Side-chain changes in a nanobody designed against a deazaflavin-dependent oxidoreductase

The target was a nitroreductase family deazaflavin-dependent oxidoreductase from Nonomuraea phyllanthi.

Target sequence: MYRGGRPGGLMRLLNRLDALMYGARWLPLSRTAVLKVAGRRSGAITSVPVAVTRHRGGEYLVSMLGPDANWVRNVRAAGGRAVLRRRGSEQPILLKEIPPEHRAEILRRYLAVAPGARPHLGLSPESPLPEFRRIAAAHPVFRIRPAGGDGLQAGQVPPS

Starting nanobody, numbered sequentially along the chain: QVQLVESGGGLVQPGGSLRLSCAASGFTISLYVTAWFRQAPGKEREGVSWLNTDGDSRTYVDSVKDRFTISRHNANNTVYLQMNMLKPEDTAIYYCAALNFFRRGRTFKLKSYWGQGTQVTVSS

The predicted pose of the binder on its target:
């Protein structure tokens, strides 16, 4: 939650720290990725490191920084359309936002994947589920789905 | 020839309405996320409204919620922005855009098509 009028510098620093952690090869490849999404102000591409959280056969992205994170705002503006880069391979995806009441178990699993988020949230994977329900509305969660059939085609190149 | 052409701008009094049109040629607009952006004098360009390719998901910047409506008519390959209850702060050049990711080699690149813009002026 913001206090006062100057949150941008801290948010940018935290985003840079996340990029350094995910850019390093200290994390398992199955947990790290780069999300590419159209910028809501410019219409130009943006890229941000993300951790993929697996839960009960689904894959999810979690915003540790909350709804004001630039990538969350960009994803919402782009209707969930993005590209996910993992281990040198890119996949067109559609991000579907999970309602707050369904986020708690995913958030708990996220803390196992992204231990750097534990101090920020004040929770651990061992924390009781009701604690995750308490913070669920403040931390957007998106399910990753393939974007097949939505206008992206393998090998298609637009006129240039 | 790939082209987006905006029309429907003009001068209107506060409280009035305008309907902007964005006609696409050379590509199928429903295969793209379609959007309206605006740029007021001396300000950076900002996104105003977005419509997903499936035609169901609409997003608006907070300052225009409940006043602006984006829609798409697939048969004539056109996107619209209905602007109601216009205010002087809505004065800007409005641009239509179509955006999607396409494969380029091993990566996907964002391709965006932009119109030339249409002026909206809200003044008493």
């Amino acid at each position: 939650m913001y206090r006062g009028g100057r949150p941008g510098g801290l948010m940018r620093l935290l985003n840079r720290l996340d990029a350094l952690m995910y850019g390093a090869r200290w994390l398992p490849l199955s947990r790290t990725a780069v999300l590419k999404v159209a910028g809501r102000r410019s219409g130009a591409i943006t890229s941000v490191p993300v951790a993929v959280t697996r839960h009960r056969g689904g894959e999810y992205l979690v915003s540790m920084l909350g709804p004001d994170a630039n990538w969350v705002r960009n994803v919402r503006a782009a209707g969930g359309r993005a590209v996910l880069r993992r281990r040198g391979s890119e996949q067109p995806i559609l991000l579907k936002e999970i309602p707050p009441e369904h986020r708690a178990e995913i958030l708990r699993r996220y803390l196992a994947v992204a231990p750097g988020a534990r101090p920020h949230l004040g929770l651990s994977p061992e924390s009781p589920l009701p604690e995750f329900r308490r913070i669920a509305a403040a931390h957007p969660v998106f399910r990753i789905r393939p974007a097949g059939g939505d206008g992206l085609q393998a090998g298609q190149v637009p006129p240039s | 020839q790939v082209q987006l052409v905006e029309s429907g701008g003009g001068l209107v009094q506060p409280g009035g309405s305008l309907r902007l049109s964005c006609a696409a040629s050379g590509f199928t607009i429903s295969l793209y996320v379609t959007a309206w952006f605006r740029q007021a004098p001396g300000k950076e360009r900002e996104g105003v409204s977005w419509l997903n390719t499936d035609g169901d998901s609409r997003t608006y910047v907070d300052s225009v919620k409940d006043r602006f409506t984006i829609s798409r008519h697939n048969a004539n390959n056109t996107v619209y922005l209905q602007m109601n209850m216009l205010k002087p702060e809505d004065t800007a050049i409005y641009y239509c855009a179509a955006l999607n990711f396409f494969r380029r080699g091993r990566t996907f690149k964002l391709k965006s098509y932009w119109g030339q813009g249409t002026q909206v002026t809200v003044s008493s």

All structures and binding outcomes here are computed predictions, with no measurements behind them.

The first candidate combined Phe101Trp, Ser112Asp and Tyr113Trp in CDR3, and its predicted affinity fell below that of its parent, the starting design. Phe101 had nestled against target Lys36, Val37, Ile45, Ala82 and Val83, a largely nonpolar patch of strands, whereas the other two positions had little contact. The candidate could not be placed reliably on the target. Tryptophan may have been too bulky at 101, though its effect was not isolated.

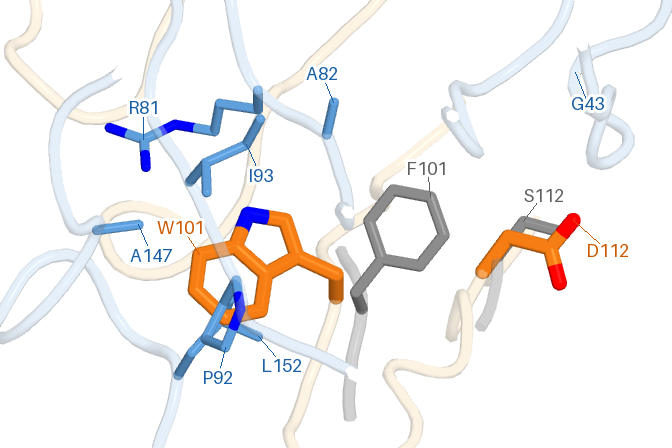
Phe101Trp and Ser112Asp overlaid on the parent's pose near target Arg81, Ala82 and Leu152, with old side chains gray, new ones orange and target residues blue. Dashes in these pictures mark polar contacts in a single prediction; some don't hold up in repeat predictions, and the text doesn't count them.

The Phe101Leu, Phe102Leu and Phe108Asp form was predicted to grip the target less tightly. Phe102 had rested on target Pro158, while Phe108 had covered target Val83, Glu90 and Pro92 and made backbone hydrogen bonds to Lys36 and Glu90. No dependable pose emerged. Removing these rings plausibly cost packing, and aspartate would have brought a negative charge near target Glu90.

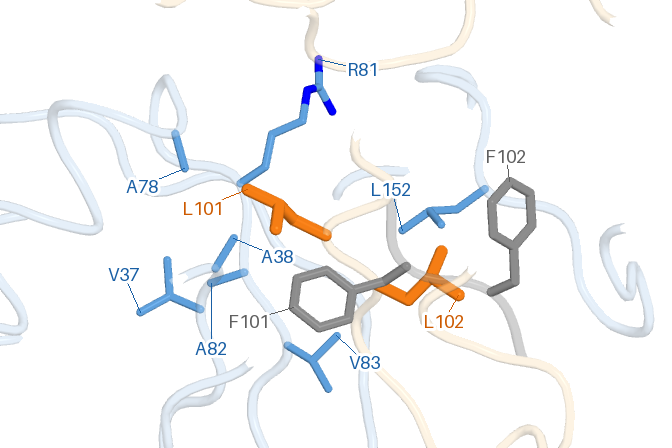
Phe101Leu and Phe102Leu overlaid on the parent's pose near target Val37, Ala82, Val83 and Leu152.

Next to the parent, the Phe108Leu and Tyr113His variant was predicted to bind worse. Its placement was again uncertain. Since Tyr113 had only grazed target Pro158 and Pro159, suspicion fell on position 108, where leucine kept the nonpolar character but lacked a broad, flat face.

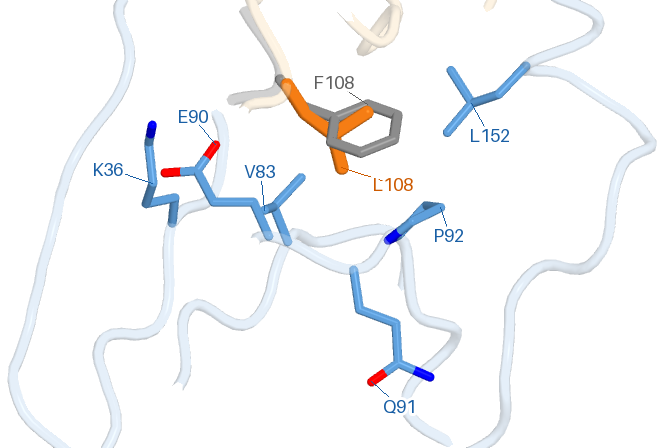
Phe108Leu with target Lys36, Val83, Glu90 and Pro92.

After Phe102His and Phe108Trp, the modelled interface was plausibly more stable. Trp108 kept the contacts of the phenylalanine and also reached target Leu152, while His102 lay against target Gln153 instead of Pro158. The larger ring may have covered the nonpolar surface more fully, although either change could have brought the gain. Both were carried forward in the new parent.

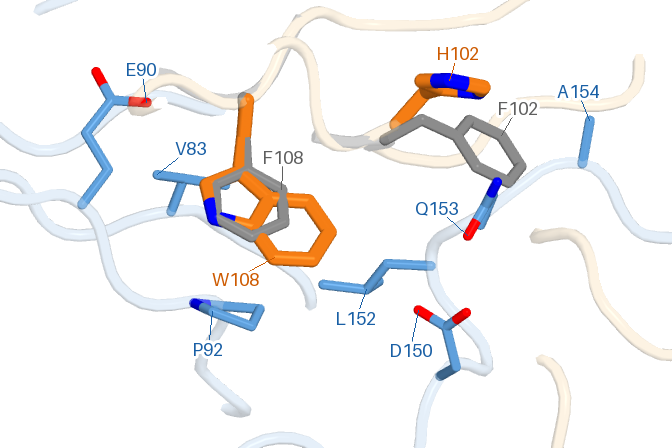
Phe108Trp and Phe102His with target Val83, Glu90, Pro92, Leu152 and Gln153.

With Asn52Leu, Asn100Glu and Trp108Tyr, predicted affinity dropped far below the parent's. Asn52 in CDR2 and Asn100 in CDR3 had hydrogen-bonded to the backbone of target Gly79 and Gly151, respectively. Leucine cannot form such side-chain bonds, glutamate is longer and cannot donate them, and tyrosine offers less nonpolar surface than tryptophan. Any of these might explain the lack of a settled pose.

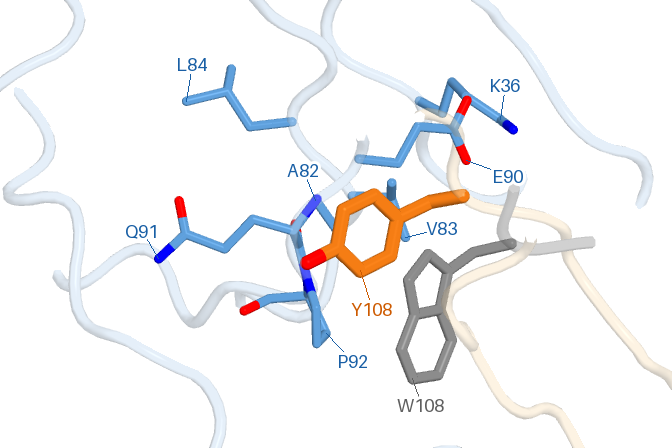
Trp108Tyr overlaid on the parent's pose near target Lys36, Val83, Glu90 and Pro92.

The Gly26Val and Leu99Ile form was expected to hold the target far less tightly. Gly26 in CDR1 had skimmed target Gln156 and Pro158, and Leu99 in CDR3 had leaned on target Gly43. These modest contacts did not explain why no reliable complex resulted. Both new residues branch close to the backbone and may have strained the loops.

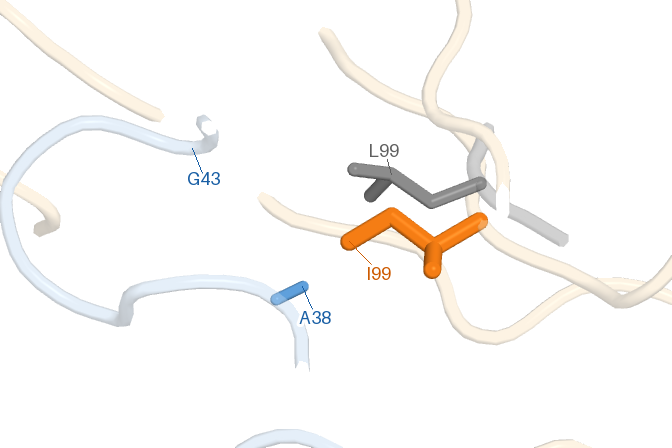
Leu99Ile with target Ala38 and Gly43.

Compared with the parent, the Leu31Arg, Leu99Gln and Arg106Thr variant was predicted to bind far better. In CDR1, Arg31 lay against target Gln156, where leucine had scarcely met the surface. Gln99 replaced simple packing on target Gly43 with a hydrogen bond to its backbone, a sensible pairing because glycine leaves its main chain accessible. Thr106, like the arginine, only brushed target Glu90. Elsewhere, His102 gained target Val157 and Leu110 lost target Ala44. Credit could not be divided among the changes, and all three passed into the new parent.

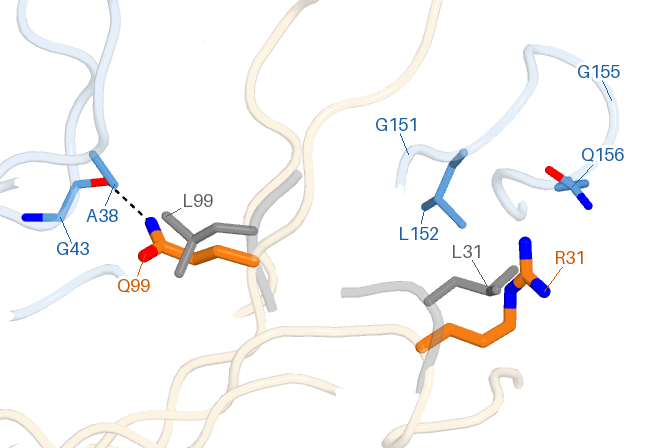
Leu31Arg and Leu99Gln with target Gly43, Leu152 and Gln156.

The interface after Gly26Val, Phe27Val and Asn52Tyr was plausibly far less stable in the prediction. Gly26 and Phe27 had been at the fringe of target Pro158, and Asn52 by now only grazed target Gly79 and Arg81. Such light contacts did not account for the loss of a trustworthy pose. A distorted CDR1 or crowding by tyrosine was possible.

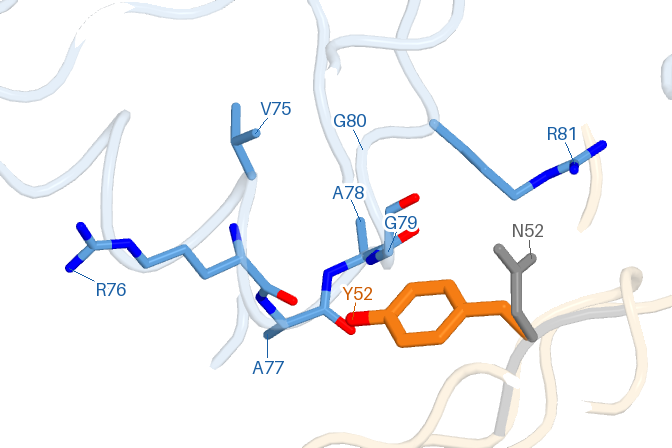
Asn52Tyr overlaid on the parent's pose near target Gly79, Gly80 and Arg81.

For Phe101Thr, His102Phe and Trp108Leu, computed affinity diminished sharply. Phe101 had covered target Ile45, Ala82 and Val83 and bonded backbone to backbone with Leu152, His102 had touched target Leu152 and Val157, and Trp108 had spanned target Val83 and Pro92. The candidate found no convincing pose, perhaps because both rings flanking target Val83 had given way to smaller side chains.

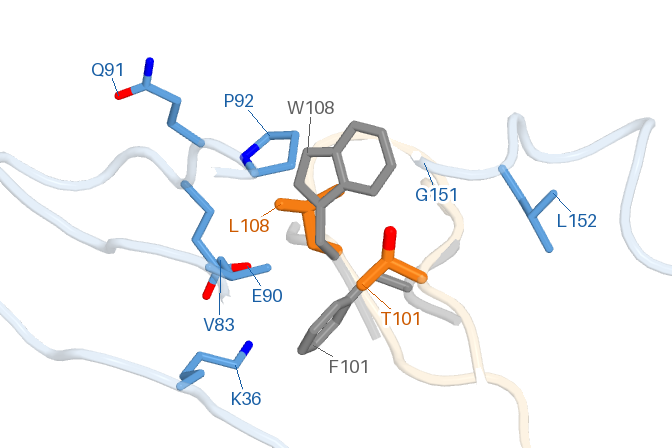
Trp108Leu and Phe101Thr overlaid on the parent's pose near target Val83, Pro92 and Leu152.

The Gly26Met and Asn100Tyr form was predicted to grip much less tightly. In this parent, Asn100 had hydrogen-bonded to the backbone of target Asp150 and rested on Leu152. A bulky ring might not have reproduced that close fit. However, the uncertain pose could also have reflected another replacement of Gly26, despite its faint contact.

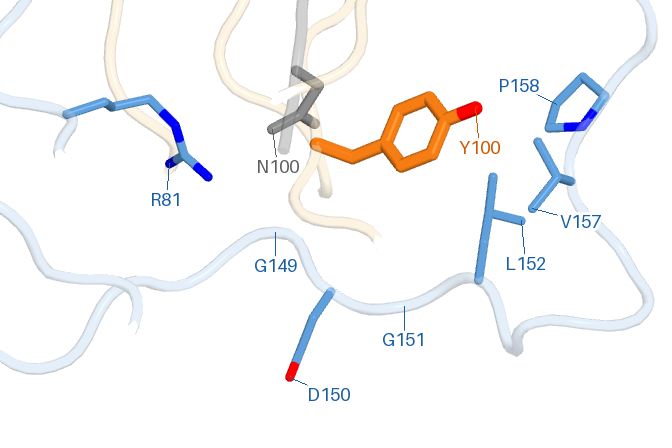
Asn100Tyr with target Arg81, Asp150 and Leu152.

Beside the parent, the Phe27Leu, Thr59Asn and Asn100Thr variant was expected to bind far worse. Thr59 in CDR2 had met a target helix, hydrogen-bonding to the backbone of Arg76 and touching Ala77. No reliable pose remained. Both replacements at 59 and 100 were polar, which suggested that side-chain reach and shape mattered as well, although Phe27Leu may have contributed.

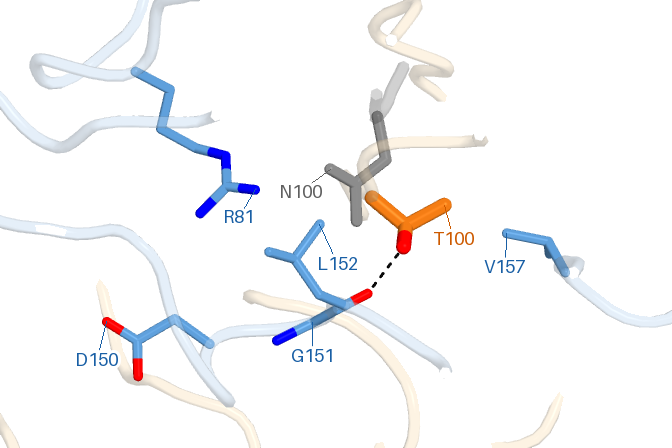
Asn100Thr with target Arg81, Asp150 and Leu152.

Following Phe101Met and Tyr113Arg, the modelled interface was plausibly much less stable. Tyr113 had by now settled against target Pro158, so both changes removed a ring from a nonpolar contact, and the pose became uncertain. Flexible methionine may have been a poor substitute for a rigid ring over target Ile45 and Val83.

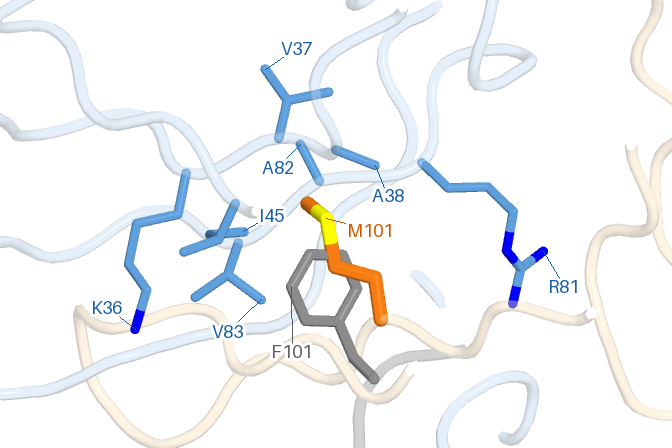
Phe101Met overlaid on the parent's pose near target Ile45, Ala82 and Val83.

With His102Leu and Thr107Arg, predicted affinity improved over the parent. Leu102 kept target Leu152 and Val157, neighbors suited to an aliphatic side chain, and added Gln153. Arg107 stayed against target Glu90 and gained a hydrogen bond to the backbone of Gly88, despite approaching the positive charge of target Arg85. Both changes entered the new parent. Leu102 had also appeared in an earlier losing candidate, so its companions or context probably mattered there.

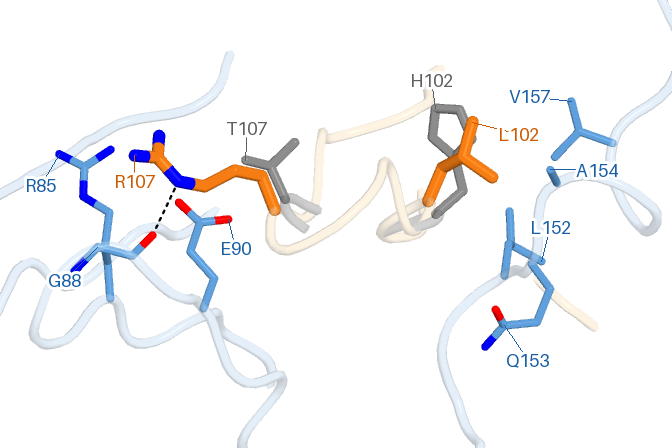
His102Leu and Thr107Arg with target Arg85, Gly88, Glu90, Leu152 and Val157.

The Tyr32Trp and Arg107Thr form was predicted to hold the target less tightly. Thr107 escaped target Arg85 but forfeited the bond to Gly88. In CDR1, Trp32 touched target Val157 where tyrosine had touched Leu152. Arg31 also lost target Leu152 and Asn100 its bond to target Asp150, although Leu110 regained target Ala44. The decline could therefore have arisen at either site.

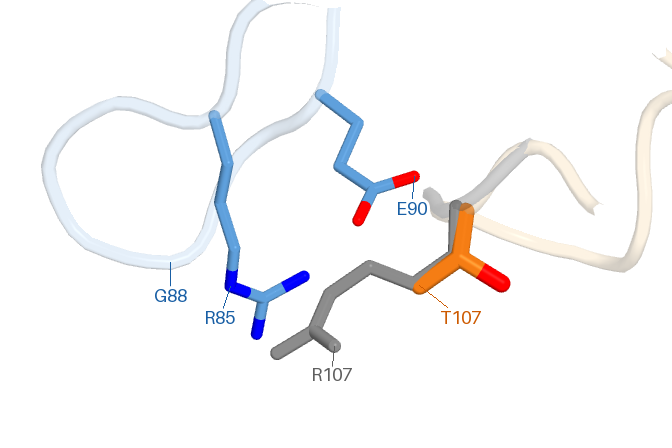
Arg107Thr with target Arg85, Gly88 and Glu90.

Relative to the parent, the Thr59Leu and Lys111Arg variant was predicted to bind worse. Leu59 lay against target Arg76 and Ala77 but lost the hydrogen bond that threonine had made. Arg111 in CDR3 merely skimmed the target's C-terminal tail, and Arg107 lost its bond to target Gly88. Nonpolar contact apparently did not repay the missing bonds.

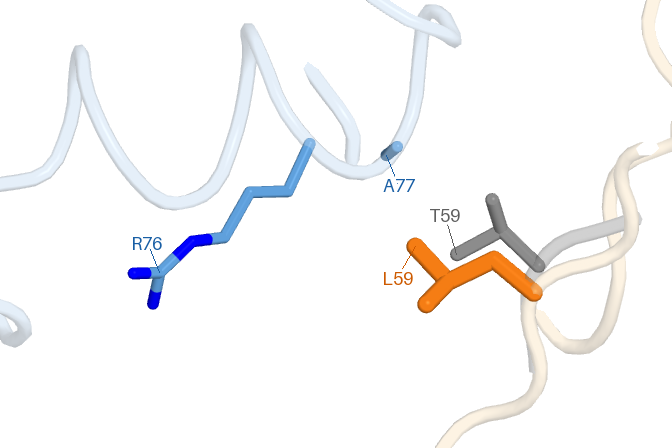
Thr59Leu with target Arg76 and Ala77.

The best design overall was thus the parent formed by His102Leu and Thr107Arg. It differed from the start by Leu31Arg, Leu99Gln, Phe102Leu, Arg106Thr, Thr107Arg and Phe108Trp, and was predicted to bind far better, with a confidently modelled interface.

Final sequence: QVQLVESGGGLVQPGGSLRLSCAASGFTISRYVTAWFRQAPGKEREGVSWLNTDGDSRTYVDSVKDRFTISRHNANNTVYLQMNMLKPEDTAIYYCAAQNFLRRGTRWKLKSYWGQGTQVTVSS

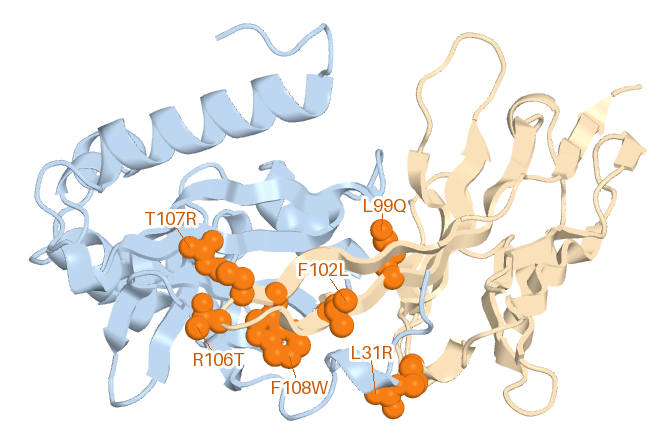
The final complex, with the target pale blue, the binder pale orange and side chains that differ from the start as orange spheres.

The predictions favored a binder whose CDR3 laid large rings, Phe101 and Trp108, over target Ile45, Ala82, Val83 and Pro92, with nonpolar Leu102 against target Leu152 and Val157. Around this core they favored polar side chains able to reach the target's backbone: Gln99 to Gly43, Asn100 to Asp150, Arg107 to Gly88 and Thr59 to Arg76. The long, polar Arg31 suited target Gln156, and unchanged framework residues Phe37, Arg45, Gly47 and Trp114 met the target from Arg40 to Gly43.

The predictions argued against replacing Phe101, Asn100, Thr59, Asn52, Gly26, Phe27 or Tyr113, and against leucine, aspartate or tyrosine at 108. Because every candidate combined changes, these preferences remained inferences from groups of substitutions.